Mutating an antibody Fv against a Eubacteriales protein

The starting design was an antibody Fv set against the large polyvalent protein associated domain-containing protein from Eubacteriales, possibly just one domain of it. Every structure and binding outcome described here was computed, not measured.

Target sequence: METGELFLETLHVKDEAGVERSFDYYILLEHLELEGYSGESYGVKIEEKETGEVAIAPDVTCRSSVIYQLAQTLLLHQVTPCTLVDVIQDWLS

Starting design: VH: EVQLVESGGGLVQPGGSLRLSCAASGFKISGSSIHWVRQAPGKGLEWVASIFDLIGRTSYADSVKGRFTISADTSKNTAYLQMNSLRAEDTAVYYCAREKRLRWNGTERGGNFTFDYWGQGTLVTVSS VL: DIQMTQSPSSLSASVGDRVTITCRASQSINSALAWYQQKPGKAPKLLIYSASNLASGVPSRFSGSRSGTDFTLTISSLQPEDFATYYCQQNYGTPYTFGQGTKVEIK

Co-folded model of the target and the binder:
Amino acid sequence: METGELFLETLHVKDEAGVERSFDYYILLEHLELEGYSGESYGVKIEEKETGEVAIAPDVTCRSSVIYQLAQTLLLHQVTPCTLVDVIQDWLS
Amino acid sequence: EVQLVESGGGLVQPGGSLRLSCAASGFKISGSSIHWVRQAPGKGLEWVASIFDLIGRTSYADSVKGRFTISADTSKNTAYLQMNSLRAEDTAVYYCAREKRLRWNGTERGGNFTFDYWGQGTLVTVSS
Amino acid sequence: DIQMTQSPSSLSASVGDRVTITCRASQSINSALAWYQQKPGKAPKLLIYSASNLASGVPSRFSGSRSGTDFTLTISSLQPEDFATYYCQQNYGTPYTFGQGTKVEIK
């Protein structure tokens, strides 16, 4: 079974120079169907649309409710690709 | 093959209620958002409501908030639009449309927030 | 609500002509704009997403572009099957508003 990418939301922001930036947030699903969440692994992915910059934090948790809450937290705090790994490491500690 | 089929339209008096169905085949609605878009006779398109049932997210146009309720039944692969307190200005053809959310790595095309498949529409007429 | 002002409301053109339809957003929407084609009696069909990306199966004579809050759909060489009404739609935020439409008549 291949990896699934579930698109959650696009965050639209302007940086301090007024440049428009857009970030797509995904949940990563490995070896799962959506209706049959088994809890093998879930990760997160953030992609900046304008540049194609991507960050991936795979295998964060086996629990779907936890990954959904984490993804919403990343959105709320406007986490970007360049900070994703550090934020996830802090979250896990 | 992907297909969406709307049903449940008809003639209703002002203040009445109707329930529309959007039956999906060729994909699972749990990996998508379903949207309702309406078109009054001779007029343009108006977005009405959406549901991303997997995460419990719904949204509504201001013109229908409090009167319309969108829902989904993944076991029947069907979305619904419950329309209450209908008004003459709700007269329209109602389309359902798919926004694909789940994509398998490297095998599927299209951008995020694309209404790539639409049903044929069902006519709702609100008239006394 | 974000208003999408589409122009012209209608146009007539000959087969082979270059046709341009414009859509202006009432605020910044980044590139969160789609273009749809609707033929009489049919549901809309997606042409362009994210302002400039061609949807699968759409002929290459269709293209989209953005300049600030102004968005353009171009048909480089109009064909008989392009007789339709065209709509822009912003997907930056709810409600996902459409422009009022542009009817393209052949000849």

Residues are numbered sequentially along each chain, without an antibody numbering scheme. CDR-H3 lay along a target strand, with heavy Arg101, Arg103 and Asn105 pairing backbone to backbone with target Phe7, Glu5 and Thr3. CDR-H2 rested against target Leu6 and Leu8, while the light chain met target His12, Glu20 and Ser22. Each design was made from the best one so far, called the reference, and compared with it.

Design 1. The variant with heavy Thr107Asp and light Ala32Tyr was a stronger predicted binder than the starting reference. Heavy position 107, in CDR-H3, had no steady contact before or after. In CDR-L1, light Ala32 had only grazed target His12, whereas the tyrosine packed against target Thr10, His12, Ser22 and Lys49 and hydrogen-bonded to target Asp24. Light Ser50 gained a hydrogen bond to target Lys49, though light Arg66 lost its salt bridge to target Glu20. Filling that space with a ring plausibly helped, but the mutations were not separated. Both were carried forward in the new reference.

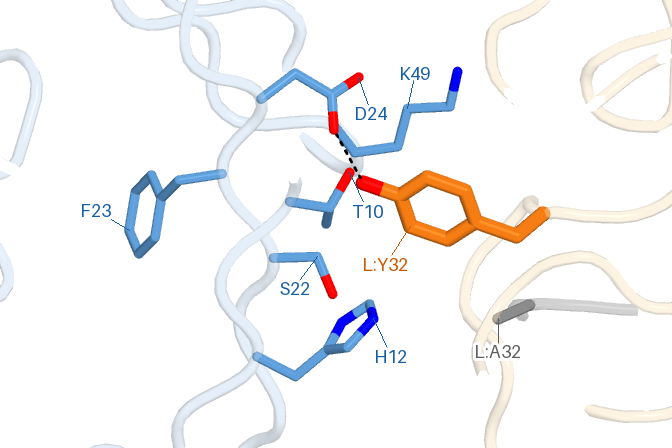
Light Ala32Tyr is shown with the old side chain in gray, the new one in orange, and target residues including Thr10, His12, Asp24 and Lys49 in blue. Here and below, any dashes link polar atoms that lie close in one sampled model; the text counts only contacts that most of the models share.

Design 2. With the reference as the baseline, heavy Leu102Ile and light Tyr32Ala sharply lowered predicted affinity. The CDR-H3 isoleucine still packed against target Leu6, as leucine had. The alanine kept none of the tyrosine's contacts, and light Ser50 lost its bond to target Lys49. Removing the ring was the more visible change, although the isoleucine may have contributed.

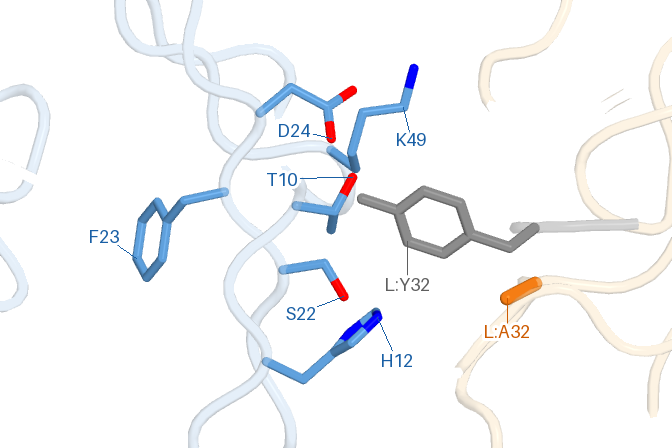
Light Tyr32Ala is shown with target Thr10, His12, Ser22, Asp24 and Lys49.

Design 3. Given heavy Asn112Ser, the Fv was predicted to bind less readily. The serine in CDR-H3 kept the asparagine's packing against target Phe7 but lost its hydrogen bonds to target Asp24 and Tyr26. The shorter side chain probably could not reach the partners that the amide had served.

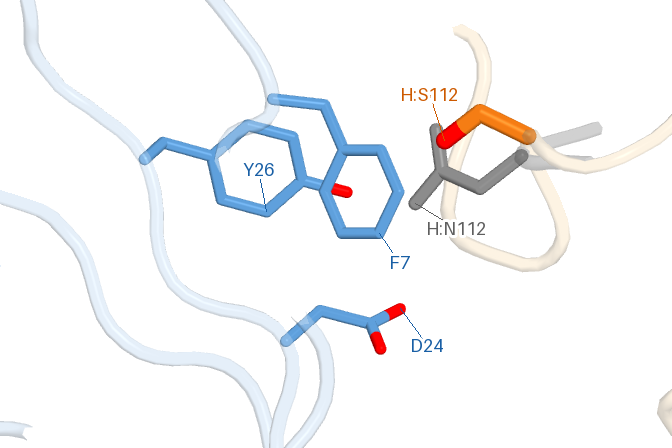
Heavy Asn112Ser is shown with target Phe7, Asp24 and Tyr26.

Design 4. The variant with heavy Arg101His and Phe113Arg was a far weaker predicted binder than the reference. Heavy Arg101 had hydrogen-bonded to the backbone of target Phe7 and Leu8, and both original CDR-H3 residues had packed against target Phe7. The variant could not be placed reliably, so its contacts were unknown and neither mutation could be singled out.

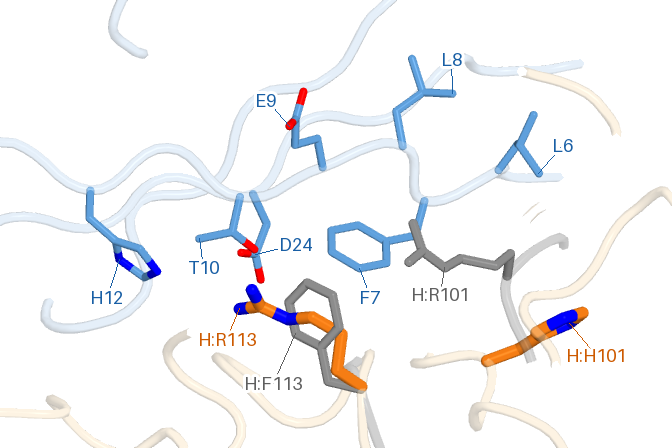
Heavy Arg101His and Phe113Arg are laid onto the reference pose beside target Phe7, Leu8 and Thr10.

Design 5. Against the reference, light Ser31Asp left predicted affinity about level. The CDR-L1 serine had just brushed target Lys49, and the aspartate formed a salt bridge with it. However, light Arg66 lost a salt bridge to target Glu50, and light Tyr92 lost packing against target Glu20. The changes may have cancelled, and exposed charge pairs often add little because water competes for them. The mutation was not kept.

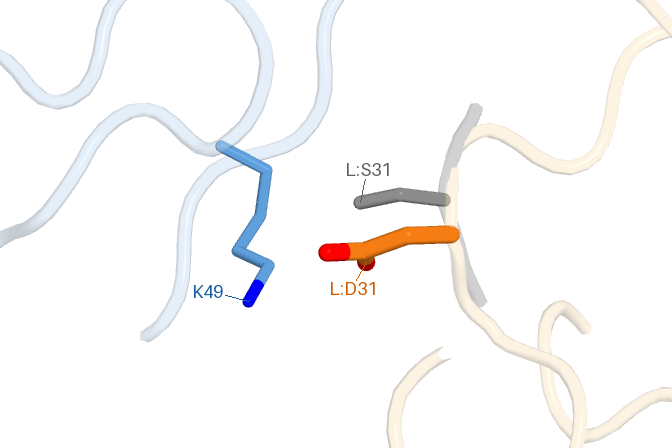
Light Ser31Asp is shown with target Lys49.

Design 6. With heavy Arg103Thr and Trp104Ala in CDR-H3, the Fv was expected to bind much less readily. The threonine preserved the backbone bond to target Glu5. The tryptophan had covered target Glu2, Thr3, Gly4 and Leu29, but alanine made only glancing contact, and heavy Asn112 also lost its hold. A broad ring seems suited to lying over a glycine, though either mutation could have caused the drop.

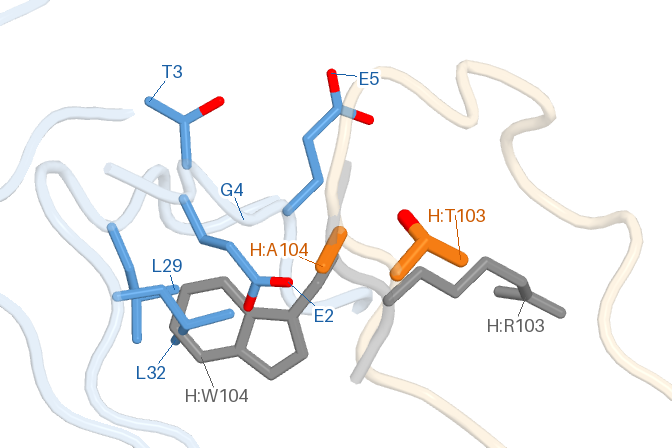
Heavy Trp104Ala and Arg103Thr are shown with target Glu2, Thr3, Gly4, Glu5 and Leu29.

Design 7. The heavy Phe113Tyr variant was a stronger predicted binder than the reference. The ring still packed against target Phe7 and Thr10, and the tyrosine added a hydrogen bond to the backbone of target Thr10. Heavy Arg101 lost a bond to target Phe7, and light Tyr92 lost packing against target Glu20. The added hydroxyl apparently outweighed these losses by finding a polar partner without displacing the ring. This became the reference.

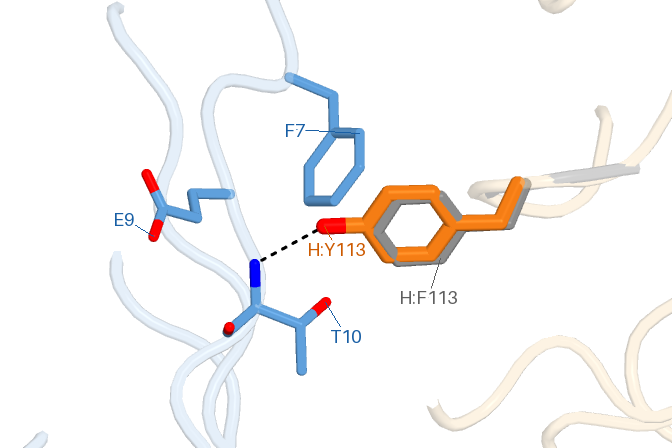
Heavy Phe113Tyr is shown with target Phe7, Glu9 and Thr10.

Design 8. Relative to the new reference, heavy Arg103Met and light Tyr32Phe greatly reduced computed affinity. Methionine kept the backbone bond to target Glu5. Phenylalanine still packed against target His12 and Lys49 but lost target Thr10, Ser22 and the hydrogen bond to Asp24. Heavy Asn112 lost its contacts too. The hydroxyl may have helped organize this patch, but its effect could not be separated from that of the methionine.

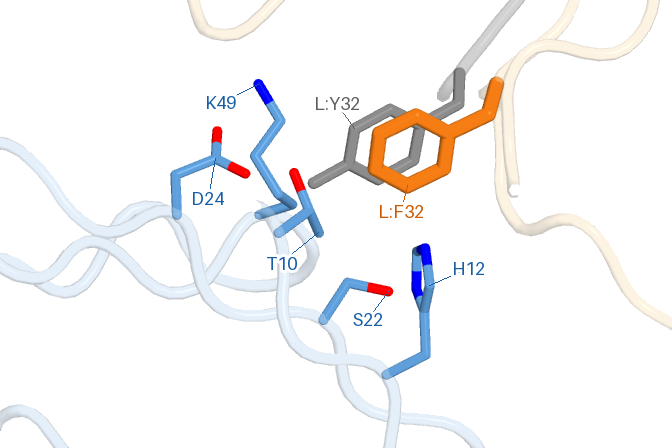
Light Tyr32Phe is shown with target Thr10, His12, Ser22, Asp24 and Lys49.

Design 9. Carrying light Tyr32Glu, the Fv was predicted to bind far less readily. Of the tyrosine's contacts, only packing against target Lys49 survived, and heavy Asn112 again let go of target Phe7, Asp24 and Tyr26. Glutamate probably failed to fill the ring's space, and its charge may have been unwelcome near target Asp24.

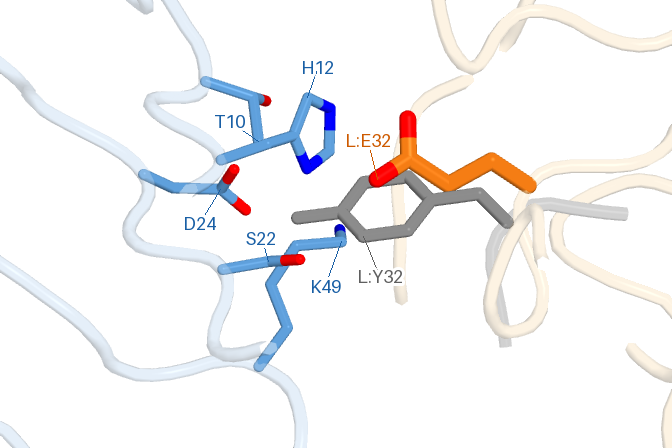
Light Tyr32Glu is shown with target Thr10, His12, Ser22, Asp24 and Lys49.

Design 10. The heavy Leu102Gly variant was a much weaker modelled binder than the reference. Leucine had packed against target Leu6, and with glycine no dependable pose emerged. Glycine removes the hydrophobic side chain and frees the backbone, either of which could have unsettled the pairing with the target strand.

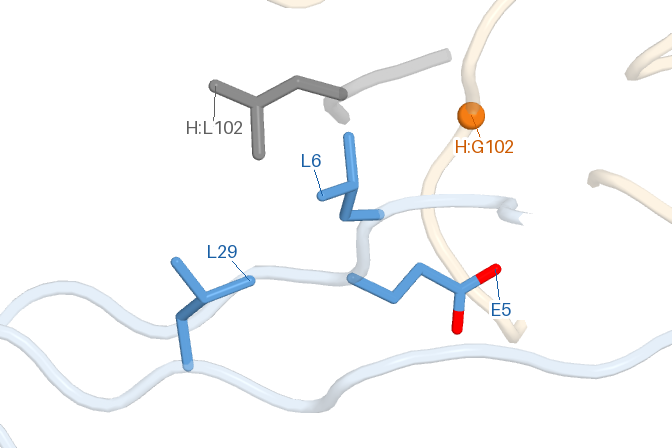
Heavy Leu102Gly is laid onto the reference pose beside target Glu5, Leu6 and Leu29.

Design 11. Taking the reference as the baseline, heavy Glu99Arg and light Asn30Ser cut predicted affinity steeply. Heavy Glu99, in CDR-H3, had scarcely met target Phe7. Light Asn30, in CDR-L1, had hydrogen-bonded to target Ser22 and packed against target Glu50. The variant's position was too uncertain to show whether the charge reversal or the shorter side chain was responsible.

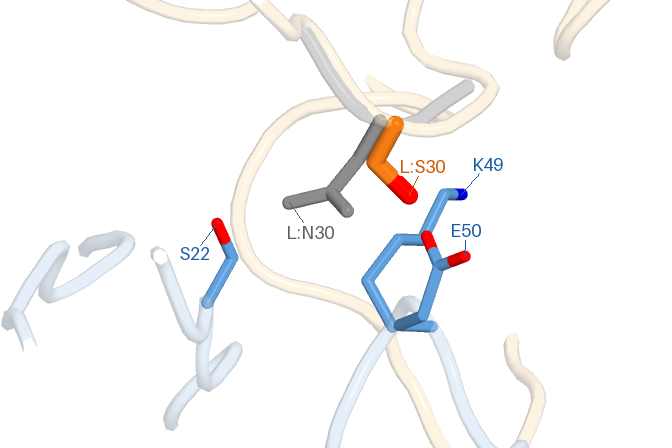
Light Asn30Ser is laid onto the reference pose beside target Ser22, Lys49 and Glu50.

Design 12. With heavy Trp104Leu and Asn112Arg, the Fv was expected to bind far less readily. The tryptophan had spanned target Glu2 to Gly4, Leu29 and His31, whereas leucine met only target Leu32. The arginine stayed against target Phe7 but hydrogen-bonded to target Thr10 instead of Asp24 and Tyr26. The pose shifted and heavy Tyr113 lost its contacts, suggesting that the pair of mutations had unseated the loop.

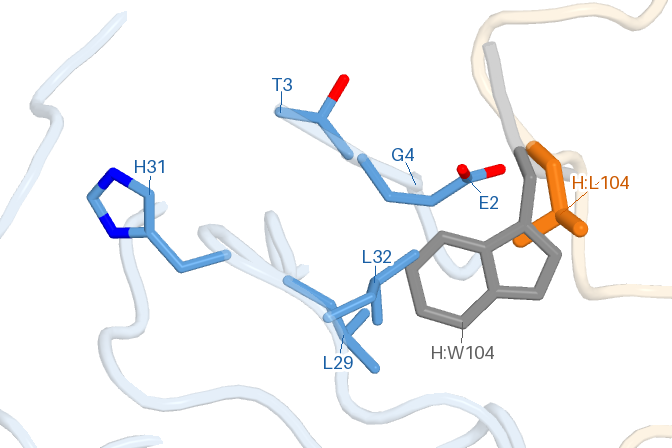
Heavy Trp104Leu is shown with target Glu2, Thr3, Gly4, Leu29, His31 and Leu32.

Design 13. The light Tyr92Ser variant was a far weaker predicted binder than the reference. This CDR-L3 position kept its backbone hydrogen bond to target His12 but lost the ring's packing against that residue and the hydrogen bond to target Glu20. Light Arg66 also lost its salt bridge to target Glu50. Serine has a hydroxyl too, but evidently lacked the necessary bulk and reach.

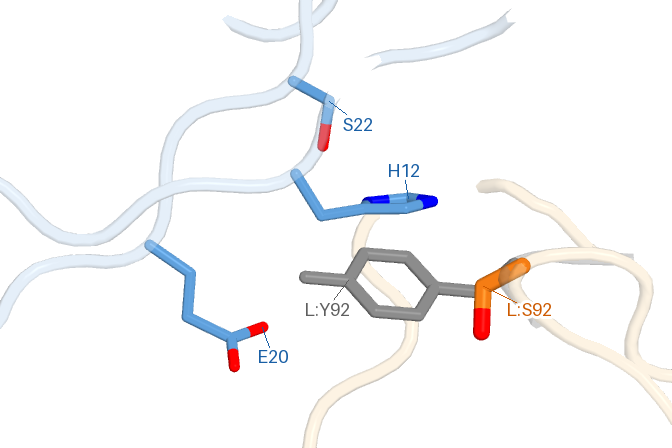
Light Tyr92Ser is shown with target His12, Glu20 and Ser22.

Design 14. Compared with the reference, heavy Arg103Asp and light Tyr92Ser lowered computed affinity by a large margin. The original residues had engaged target Glu5, His12 and Glu20, but the variant had no trustworthy pose. Aspartate near target Glu5 could be repulsive, yet the serine alone had already caused a large drop, leaving the aspartate's share unknown.

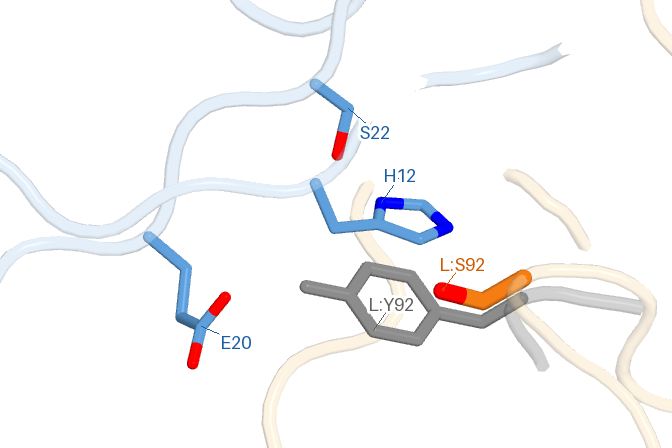
Light Tyr92Ser is laid onto the reference pose beside target His12, Glu20 and Ser22.

Design 15. Bearing heavy Arg103Asn and light Tyr92Gln, the Fv was predicted to bind much less readily. Its placement was unreliable, so the fate of the contacts with target Glu5, His12 and Glu20 could not be read. The amides supplied neither the arginine's charge nor the tyrosine's ring, and either loss might have mattered.

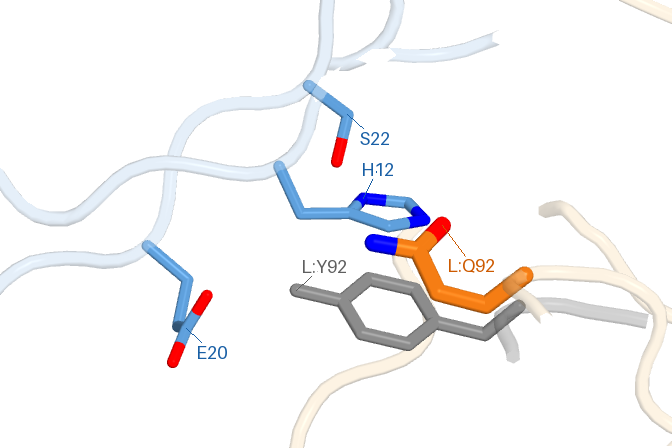
Light Tyr92Gln is laid onto the reference pose beside target His12, Glu20 and Ser22.

Design 16. The heavy Leu102Val variant was a weaker predicted binder than the reference. Valine still packed against target Leu6, but heavy Phe52 in CDR-H2 lost its packing against target Leu8. Leucine's length and shape probably suited this hydrophobic patch best, which would fit the larger drop with glycine and the ambiguous result with isoleucine.

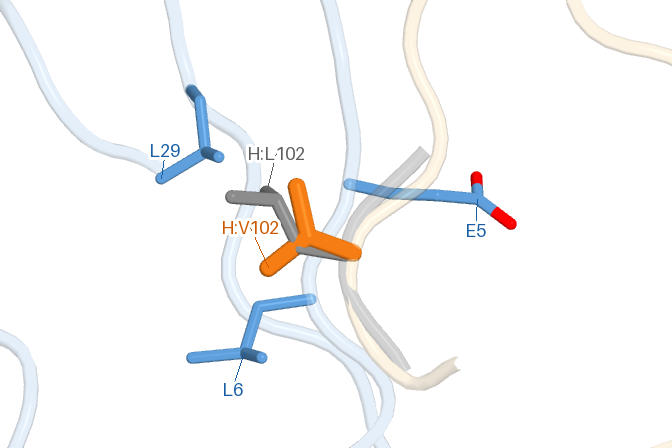
Heavy Leu102Val is shown with target Glu5, Leu6 and Leu29.

Design 17. With the reference as the baseline, heavy Arg103Asn sharply lowered predicted affinity. The backbone bond to target Glu5 persisted, so this residue's own contacts did not explain the result. Farther away, heavy Asn112 lost its bonds to target Asp24 and Tyr26, and heavy Tyr113 came off target Phe7. Arginine may have supported the loop's shape or complemented the acidic surface, consistent with the poor showing of every design that replaced it.

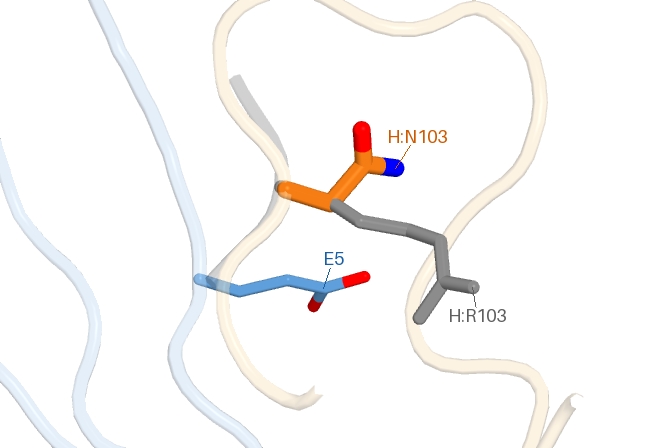
Heavy Arg103Asn is shown with target Glu5.

The best overall was design 7, carrying heavy Thr107Asp, heavy Phe113Tyr and light Ala32Tyr. It had a confidently modelled interface and was predicted to bind far better than the starting design.

Final design: VH: EVQLVESGGGLVQPGGSLRLSCAASGFKISGSSIHWVRQAPGKGLEWVASIFDLIGRTSYADSVKGRFTISADTSKNTAYLQMNSLRAEDTAVYYCAREKRLRWNGDERGGNYTFDYWGQGTLVTVSS VL: DIQMTQSPSSLSASVGDRVTITCRASQSINSYLAWYQQKPGKAPKLLIYSASNLASGVPSRFSGSRSGTDFTLTISSLQPEDFATYYCQQNYGTPYTFGQGTKVEIK

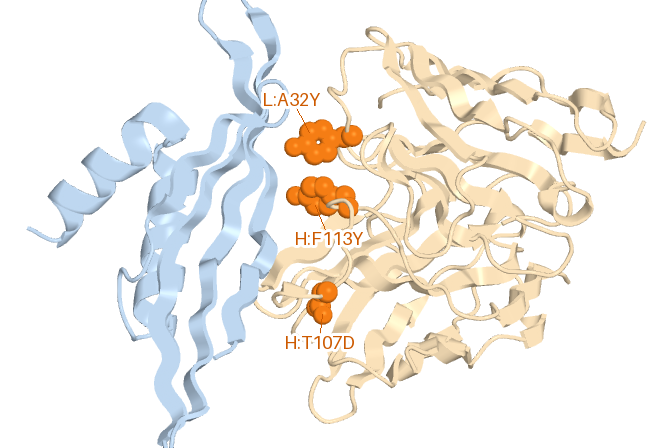
The whole final complex is shown with the target in pale blue, the binder in pale orange, and side chains that differ from the start as orange spheres.

For this target, the predictions favored a CDR-H3 paired along the strand from target Thr3 to Phe7. They preferred leucine at heavy 102 against target Leu6, arginine at heavy 103, an asparagine at heavy 112 reaching target Asp24 and Tyr26, and a tyrosine at heavy 113 bonding to the backbone of target Thr10. Heavy Arg101 and the broad ring of heavy Trp104 also looked worth keeping, though they were changed only alongside other residues. In the light chain, the predictions favored tyrosines at 32 and 92, which packed against target His12 and hydrogen-bonded to target Asp24 and Glu20, respectively. They argued against shrinking these side chains, putting an acid at light 32, or assuming that a residue bonded through its backbone can take any side chain. An extra salt bridge to target Lys49 brought no predicted gain, and the best fit came with rings that both packed and hydrogen-bonded.